Q: The target is coiled-coil-helix-coiled-coil-helix domain-containing protein 7 from Thripinae: MSAGNDQRGKSGSLLSEDVPCFKERQQSLACLDRNNYDYSKCEVAFENFKFCRQFWEQVRKHRKRLNIKPDMPGAEDRKEIFAFYKKTGKLPDFSQQAR

The starting nanobody, numbered sequentially, is: QVQLVESGGGSVQAGGSLRLSCAASGSTSGILFTGWYRQAPGKQRELVAAITPGGNTKYADFVKGRFTISRDNAKNTVYLQMNSLKPEDTAVYYCKALSLSDDDSFEVYEYWGQGTQVTVSS

This is the structural model for those sequences.
């Protein structure tokens, strides 16, 4: 079983590495724990989680339309895609991968 | 959408026990946590205990050690076992779930049960 968080993350939930927005989800749950599960004190964290989920769902739908496998990018590809988006404000041109 | 149905409330003498149940139905896969809250007359609703799908729990300071929250994932039901009840535990107990929508909006919604009365007499 691995330790740490990358590929060296804590053992247990193997799904965390395959699920986009795991960190944002955990940050939102941690906020709830700190605030006695009062959602109104955690709205910023949940907005960030919502944005993250919406972003990756847009990516998945776009790649599915282009018949790219996997339609949801893996963790390393997501880092590259988000870095490109942060730099340019646009999604990468996935059409090269469809070939 | 999530529906929550509470059961198990009632009247007991001090020192007694009750087990509350909160059965969830509908679109339950997005539930982020389920919690028990209580409200005594003239007081604000307050957290009693919360549990996540992964099994992490939190208890309010005043109930820790006497109450246990648990989850049966197969039944989509969360329980609150209340032992060593005191008259000050008298309140309406509410189940709440915080859930993500199951559509592309990923909005977060709070769902509340109807409440169940717990009355502890000396």
């Amino acid at each position: 079983m691995s330790a740490g968080n990358d590929q060296r993350g804590k053992s247990g939930s193997l799904l965390s590495e395959d699920v986009p927005c795991f960190k944002e989800r955990q940050q939102s749950l941690a906020c709830l724990d700190r605030n006695n599960y009062d959602y109104s004190k955690c709205e910023v964290a949940f907005e960030n989680f919502k944005f993250c989920r919406q972003f990756w769902e847009q990516v998945r739908k776009h790649r599915k339309r282009l018949n790219i496998k996997p339609d949801m990018p893996g963790a390393e590809d997501r880092k590259e895609i988000f870095a490109f988006y942060k730099k340019t404000g646009k999604l990468p041109d996935f059409s090269q991968q469809a070939r | 959408q999530v529906q929550l149905v509470e059961s198990g409330g009632g009247s007991v003498q001090a020192g007694g026990s009750l087990r509350l149940s909160c059965a969830a139905s509908g679109s339950t896969s997005g539930i982020l946590f389920t919690g028990w809250y209580r409200q005594a007359p003239g007081k604000q609703r307050e957290l009693v205990a919360a549990i996540t799908p992964g099994g992490n729990t939190k208890y309010a300071d005043f109930v820790k050690g006497r109450f246990t929250i648990s989850r049966d994932n197969a039944k989509n039901t969360v329980y609150l076992q209340m032992n060593s009840l005191k008259p000050e535990d008298t309140a309406v107990y509410y189940c709440k779930a915080l859930s993500l929508s199951d559509d592309d909006s990923f909005e977060v919604y709070e769902y509340w049960g109807q409440g169940t009365q717990v009355t502890v007499s000396s």

A: All structures and outcomes here are model predictions, untested by experiment.

Q: Round 1 is A50R + K96V. In the binder, A50 of CDR2 rests against target Y37, which K96 of CDR3 only grazes. What happens?

A: The variant is a much poorer predicted binder, with no reliable placement on the target. Arginine may be too large for alanine's space, though the lost lysine could also matter.

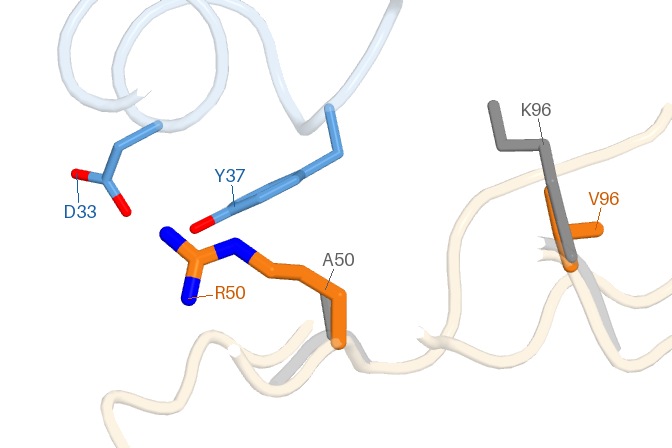
A50R + K96V overlaid on the earlier pose near target D33 and Y37, with old side chains gray, new ones orange and target residues blue. Each close-up shows one of several predicted models, with close polar atoms joined by dashes; some don't hold up in repeat predictions, and the text doesn't count them.

Q: Round 2 is L32I + D104A + S105T. Binder L32, in CDR1, touches target F46. In CDR3, D104 forms a salt bridge with target K61 but lies near the negative E57, and the backbone of S105 hydrogen-bonds to target Q54.

A: The modelled interaction gets stronger, and this becomes the running best. I32 and T105 keep those contacts, while A104 just brushes target Q54, E57 and K61. Relieving charge repulsion may outweigh losing the salt bridge, but no mutation is isolated.

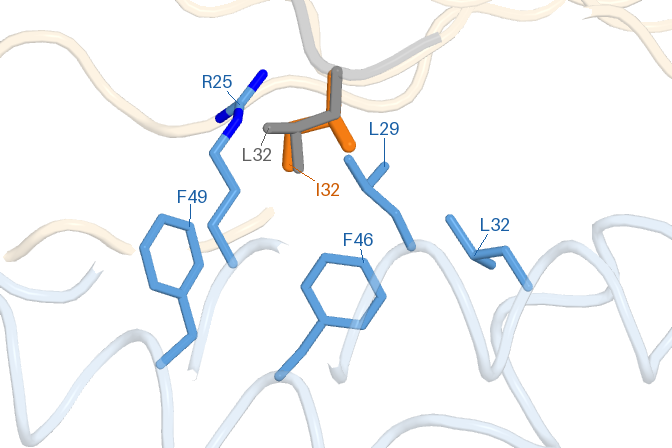
L32I beside target L29, L32, F46 and F49.

Q: How about I31P + T105D in round 3? Binder I31, in CDR1, has no steady contact, and T105 has the backbone bond to target Q54.

A: The pair is predicted to be strongly deleterious, and the complex becomes uncertain. Proline could distort CDR1, or aspartate could bring unwelcome charge back to CDR3.

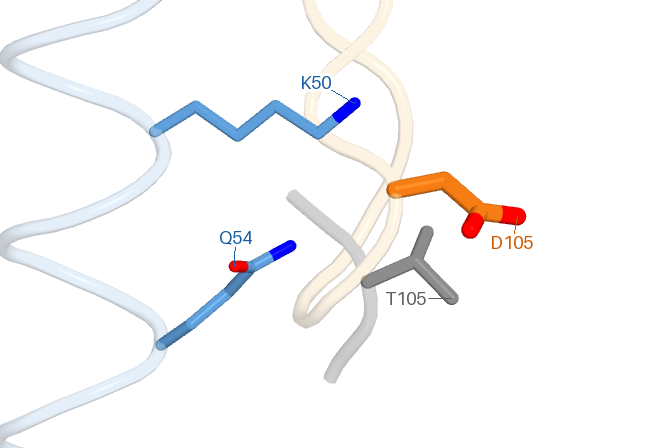
T105D near target K50 and Q54.

Q: Round 4 tries I32F + F106E. Binder I32 meets target F46, and F106 in CDR3 lies along target R53, Q54 and E57.

A: The modelled interaction gets far weaker, leaving no dependable pose. Glutamate gives up a broad ring surface and may repel target E57, while phenylalanine might crowd position 32.

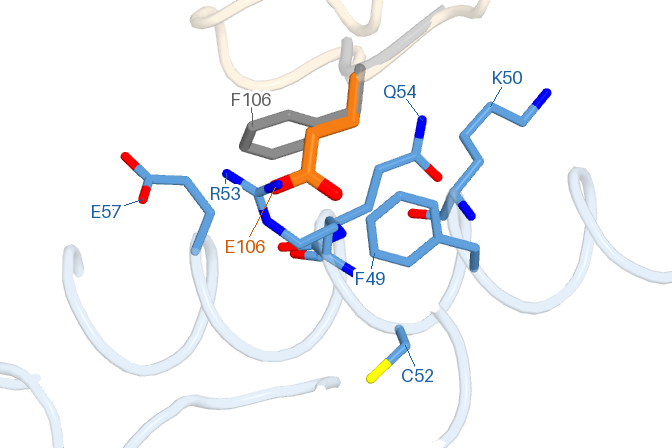
F106E overlaid on the earlier pose near target R53, Q54 and E57.

Q: Round 5 is F33L + L100F. Binder F33, in CDR1, sits against target L32 and Y37, and L100, in CDR3, against target F49.

A: This is a far poorer predicted binder, which the model cannot place with confidence. Both positions stay hydrophobic, so shape probably matters at one or both.

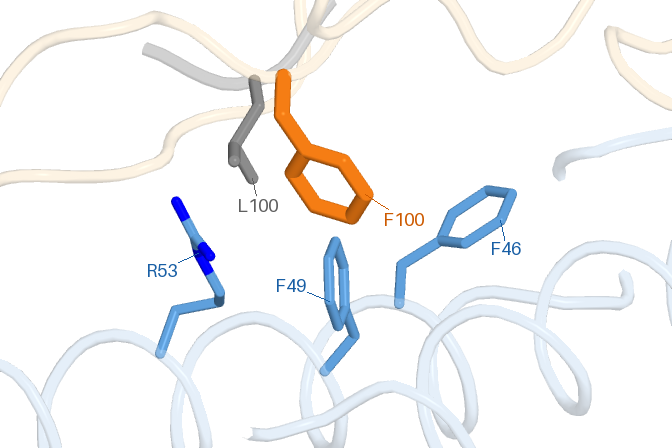
L100F near target F46, F49 and R53.

Q: What does A50L + L98Q do in round 6? Binder A50 touches target Y37, and L98 in CDR3 nestles against target Y39 and F46.

A: It is predicted to be highly deleterious, and no trustworthy pose emerges. Position 50 may lack room for leucine, and glutamine's polar amide seems a poor substitute beside the aromatic rings.

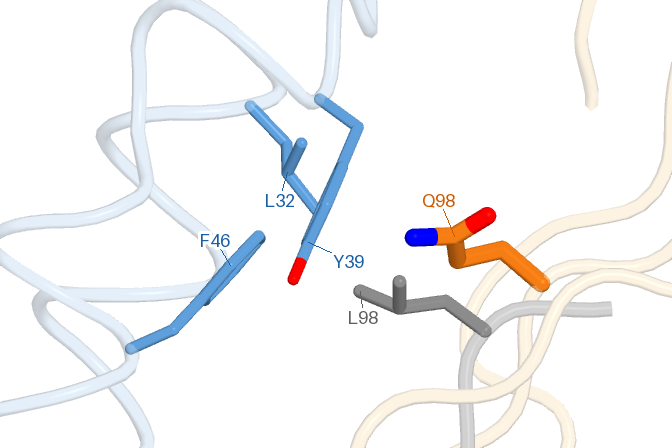
L98Q near target L32, Y39 and F46.

Q: Round 7 brings L100Q + E110Q, both in CDR3. Binder L100 contacts target F49, and E110 contacts target Y39.

A: The result is a better predicted binder and the new running best. Q100 still touches F49 and now lies against target R53, hydrogen-bonding to it. Q110 stays on Y39, though binder V108 loses target F46. The added bond is a plausible reason, but removing the charge at 110 may contribute.

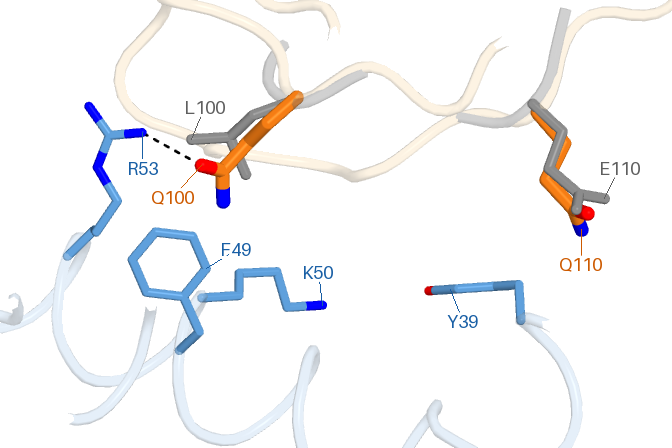
L100Q + E110Q among target Y39, F49, K50 and R53.

Q: Round 8 is L98N + A104L. Binder L98 spans target Y39 and F46, while A104 skims target Q54, E57 and K61.

A: The modelled interaction weakens sharply. L104 reaches K61, but N98 holds only Y39. A shorter, polar side chain likely leaves F46 poorly covered.

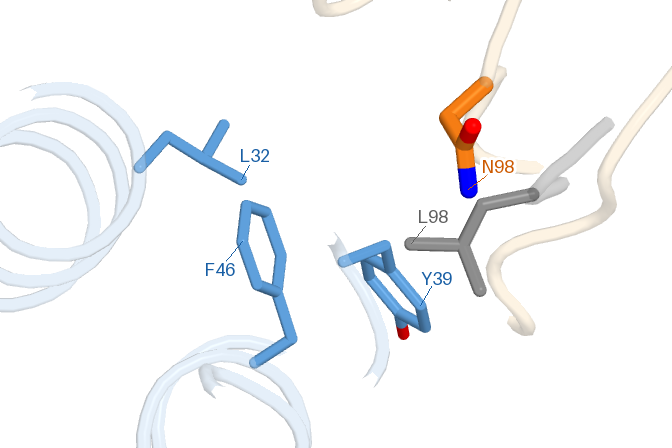
L98N beside target L32, Y39 and F46.

Q: In round 9, Q100W + F106Q replaces the binder glutamine that touches target F49 and bonds to R53, and the ring lying along target R53, Q54 and E57. How does it fare?

A: It is a much poorer predicted binder. W100 meets target F46 and F49, Q106 meets F49, and binder V108 regains F46. Neither new residue engages R53, so the added aromatic contact apparently cannot replace the hold on that stretch of helix.

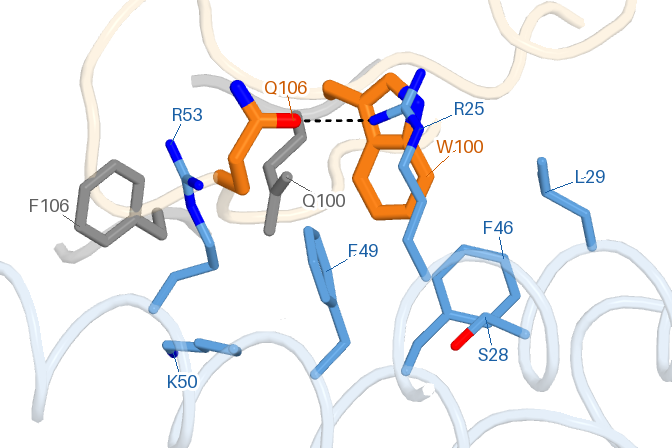
F106Q + Q100W near target F46, F49, K50 and R53.

Q: Round 10 is I32M + K58Q. Binder I32 touches target F46. K58, in CDR2, hydrogen-bonds to the backbone of target D33 and leans on N36 and Y37.

A: Together they are predicted to be strongly deleterious. M32 reaches target L29, F46 and F49, and Q58 keeps the backbone bond and Y37 but loses N36. Binder V108 trades target Y39 for F46, and binder E107 ends up near the like-charged target E47. That repulsion, or losing positive charge near D33, may outweigh the extra packing.

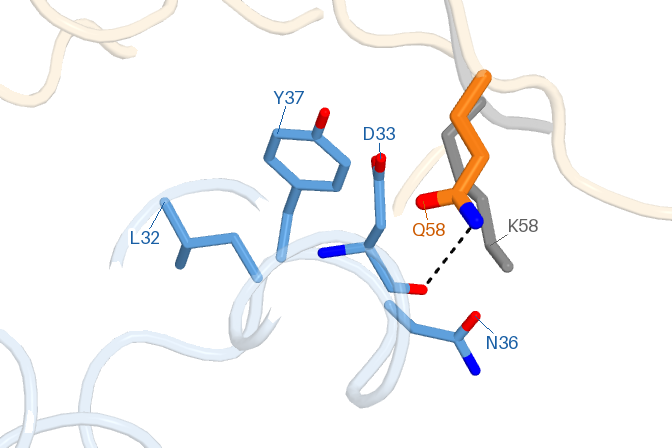
K58Q beside target D33, N36 and Y37.

Q: Round 11 combines F33S + A104W. Binder F33 covers target L32 and Y37, and A104 has only glancing contact around target E57.

A: The modelled interaction is much weaker, with no settled pose. Serine probably leaves a hydrophobic gap, and tryptophan may be too bulky at 104.

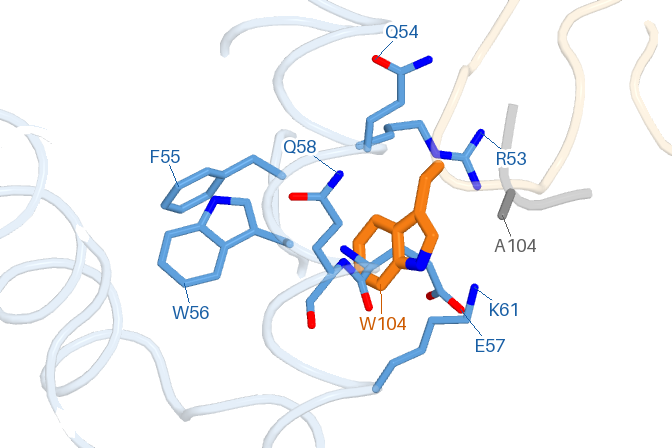
A104W overlaid on the earlier pose near target Q54, E57 and K61.

Q: And I32V + F33H + F106L in round 12? These binder residues touch, respectively, target F46, the L32 and Y37 pair, and the helix at R53, Q54 and E57.

A: Predicted binding is far poorer, and the arrangement is unreliable. Every replacement offers less nonpolar surface, which may loosen several contacts at once.

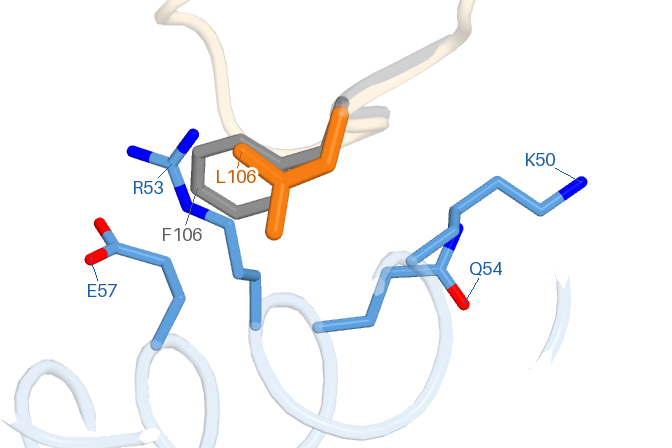
F106L overlaid on the earlier pose near target R53, Q54 and E57.

Q: Round 13 is F33W + K58G. Binder F33 contacts target L32 and Y37, while K58 bonds to the target's D33 backbone and touches N36 and Y37.

A: The modelled interaction gets much weaker, and the binder shifts. W33 touches target Y39 and bonds to the backbone of target Y37, a bond that the binder's own framework Y37 loses. G58 hardly reaches the target, and binder L98 leaves F46. Binder T52 and N56 gain contacts with target Y37, but these seem not to replace the original anchors.

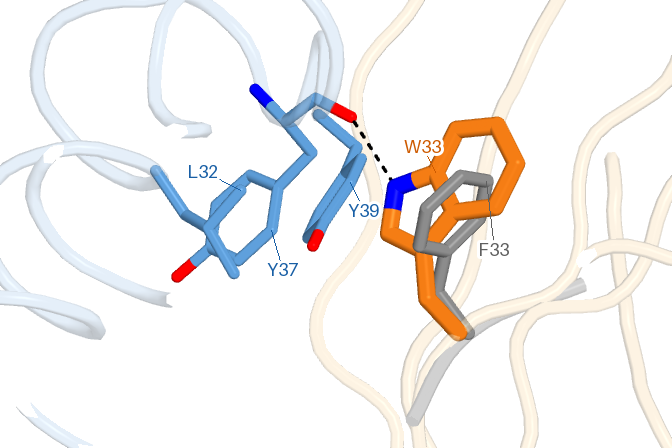
F33W near target L32, Y37 and Y39, with the old binder overlaid on the new pose.

Q: Round 14 tries Q100W + E107W + V108Y in CDR3. Binder Q100 engages target F49 and R53, E107 forms a salt bridge with target K50, and V108 touches target Y39.

A: The set is predicted to be severely deleterious, and no credible pose remains. Large rings displace the polar partners of R53 and K50 and may overfill the loop.

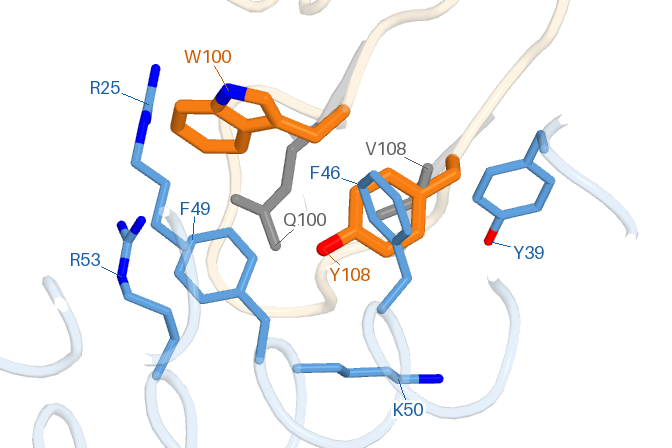
Q100W + V108Y near target Y39, F46, F49, K50 and R53.

Q: Round 15 is K58F + E107G, changing the binder lysine bonded to the target's D33 backbone and the glutamate paired with target K50.

A: This is a much poorer predicted binder, whose position is uncertain. Neither replacement can make those side-chain bonds, which likely explains the loss.

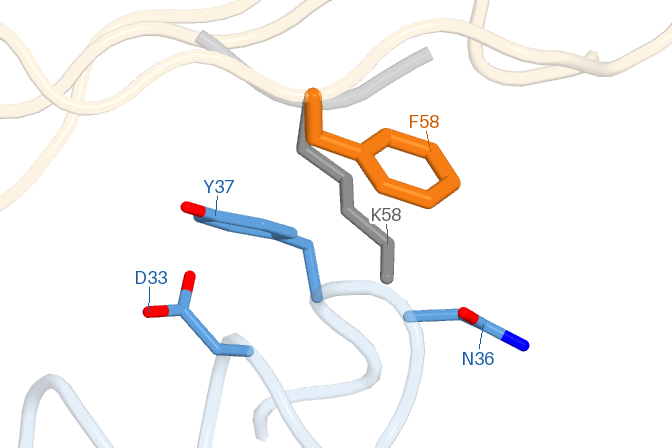
K58F near target D33, N36 and Y37.

Q: What about L98Q + Q100Y in round 16? Binder L98 touches target Y39 and F46, and Q100 touches target F49 and bonds to R53.

A: The modelled interaction weakens greatly. Q98 retains only Y39, and Y100 meets F46 and F49 but drops R53. Binder Q110 also loses Y39, and binder E107 nears the negative target E47. This suggests again that 98 suits a hydrophobic residue and that a ring at 100 does not compensate.

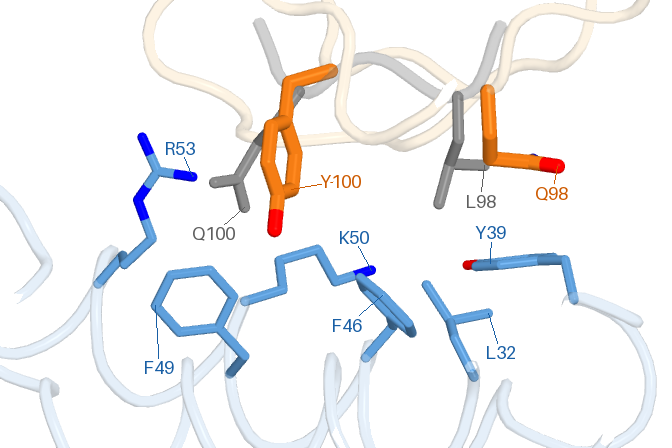
Q100Y + L98Q near target Y39, F46, F49 and R53.

Q: Round 17 is P53S + V108L. Binder P53, in CDR2, has no lasting target contact, and V108 touches target Y39.

A: The pair is predicted to be beneficial and becomes the running best. S53 hydrogen-bonds to target R25, L108 rests on target F46 instead of Y39, and binder T52 now meets target Y37. Serine's hydroxyl and leucine's longer reach could both help.

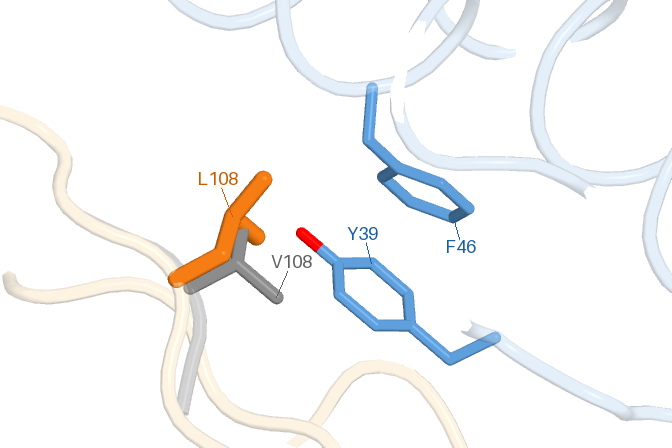
V108L beside target Y39 and F46.

Q: Round 18 is F33L + L108Y. Binder F33 lies against target L32 and Y37, and L108 against target F46.

A: It is a poorer predicted binder. L33 keeps both partners, and Y108 touches target Y39, F46 and K50 and bonds to the F46 backbone. However, binder Y37 and K58 lose their bonds to the target backbone, with K58 bonding to target N36 instead, and binder L47 leaves N36. Gains in CDR3 may come at the expense of the hold on that target loop.

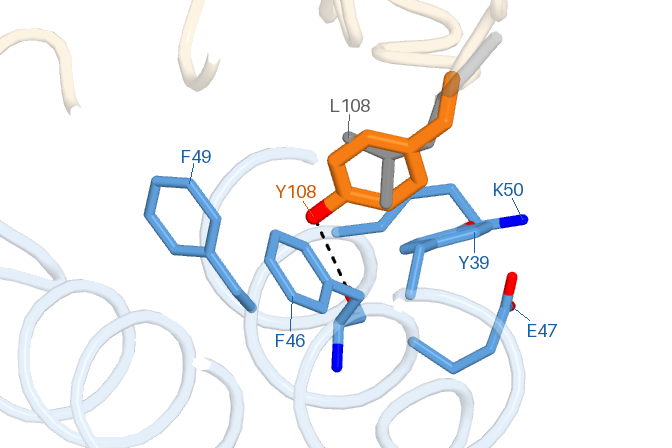
L108Y near target Y39, F46 and K50.

Q: Round 19 is A50R + E107W. Binder A50 sits against target Y37, and E107 pairs with target K50.

A: The modelled interaction gets far weaker, with no convincing pose. Crowding at 50, the lost salt bridge or both may be responsible.

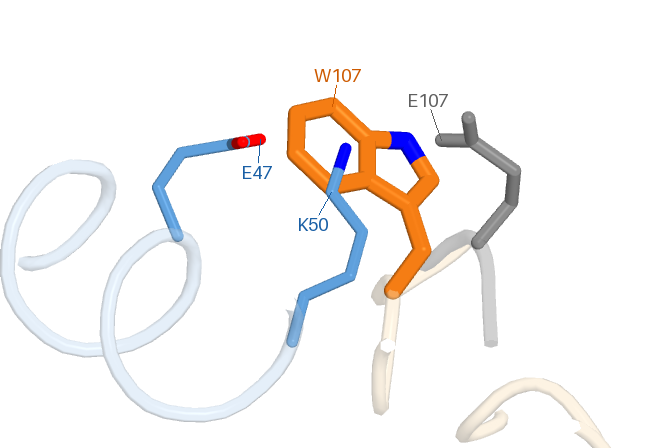
E107W overlaid on the earlier pose near target E47 and K50.

Q: Which design is best overall?

A: The one from round 17, carrying L32I + P53S + L100Q + D104A + S105T + V108L + E110Q. It is a far better predicted binder than the start, with a confidently modelled interface: QVQLVESGGGSVQAGGSLRLSCAASGSTSGIIFTGWYRQAPGKQRELVAAITSGGNTKYADFVKGRFTISRDNAKNTVYLQMNSLKPEDTAVYYCKALSQSDDATFELYQYWGQGTQVTVSS

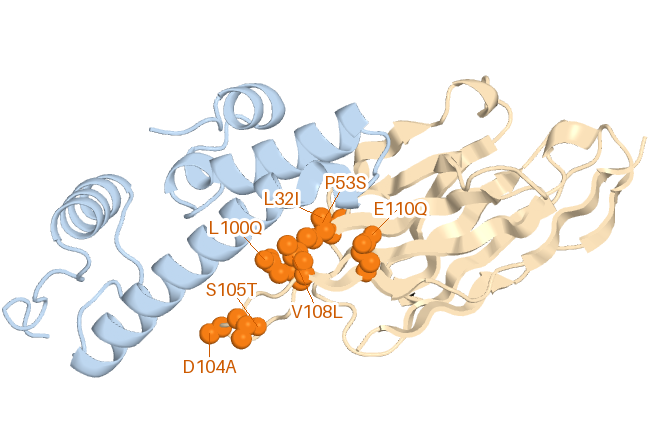
The final complex, with the target pale blue, the binder pale orange and side chains that differ from the start as orange spheres.

Q: What does this target want from a binder?

A: The predictions favor a close fit around the target's N36 and Y37 loop. Binder F33 supplies a ring against target L32 and Y37, A50 stays small, and L47 and T52 add packing. Binder Y37 and K58 hydrogen-bond to the target backbone.

On target Y39 and F46, they favor medium-sized hydrophobic side chains, with binder L98 covering both and L108 on F46, plus a neutral Q110 on Y39. Along the helix, they favor the ring of binder F106 over target R53, Q54 and E57, with T105 bonding to Q54 through its backbone. The target's positive residues suit polar partners: binder S53 for R25, Q100 for R53 and E107 for K50.

Mutations always came in groups, so individual effects are inferred. Still, the predictions argue against bulk at binder 50 or 104, polar residues at 98, rings at 100, acids near target E57, and replacing binder F33, K58, F106 or E107. Extra contacts tend not to pay when they cost the existing anchors.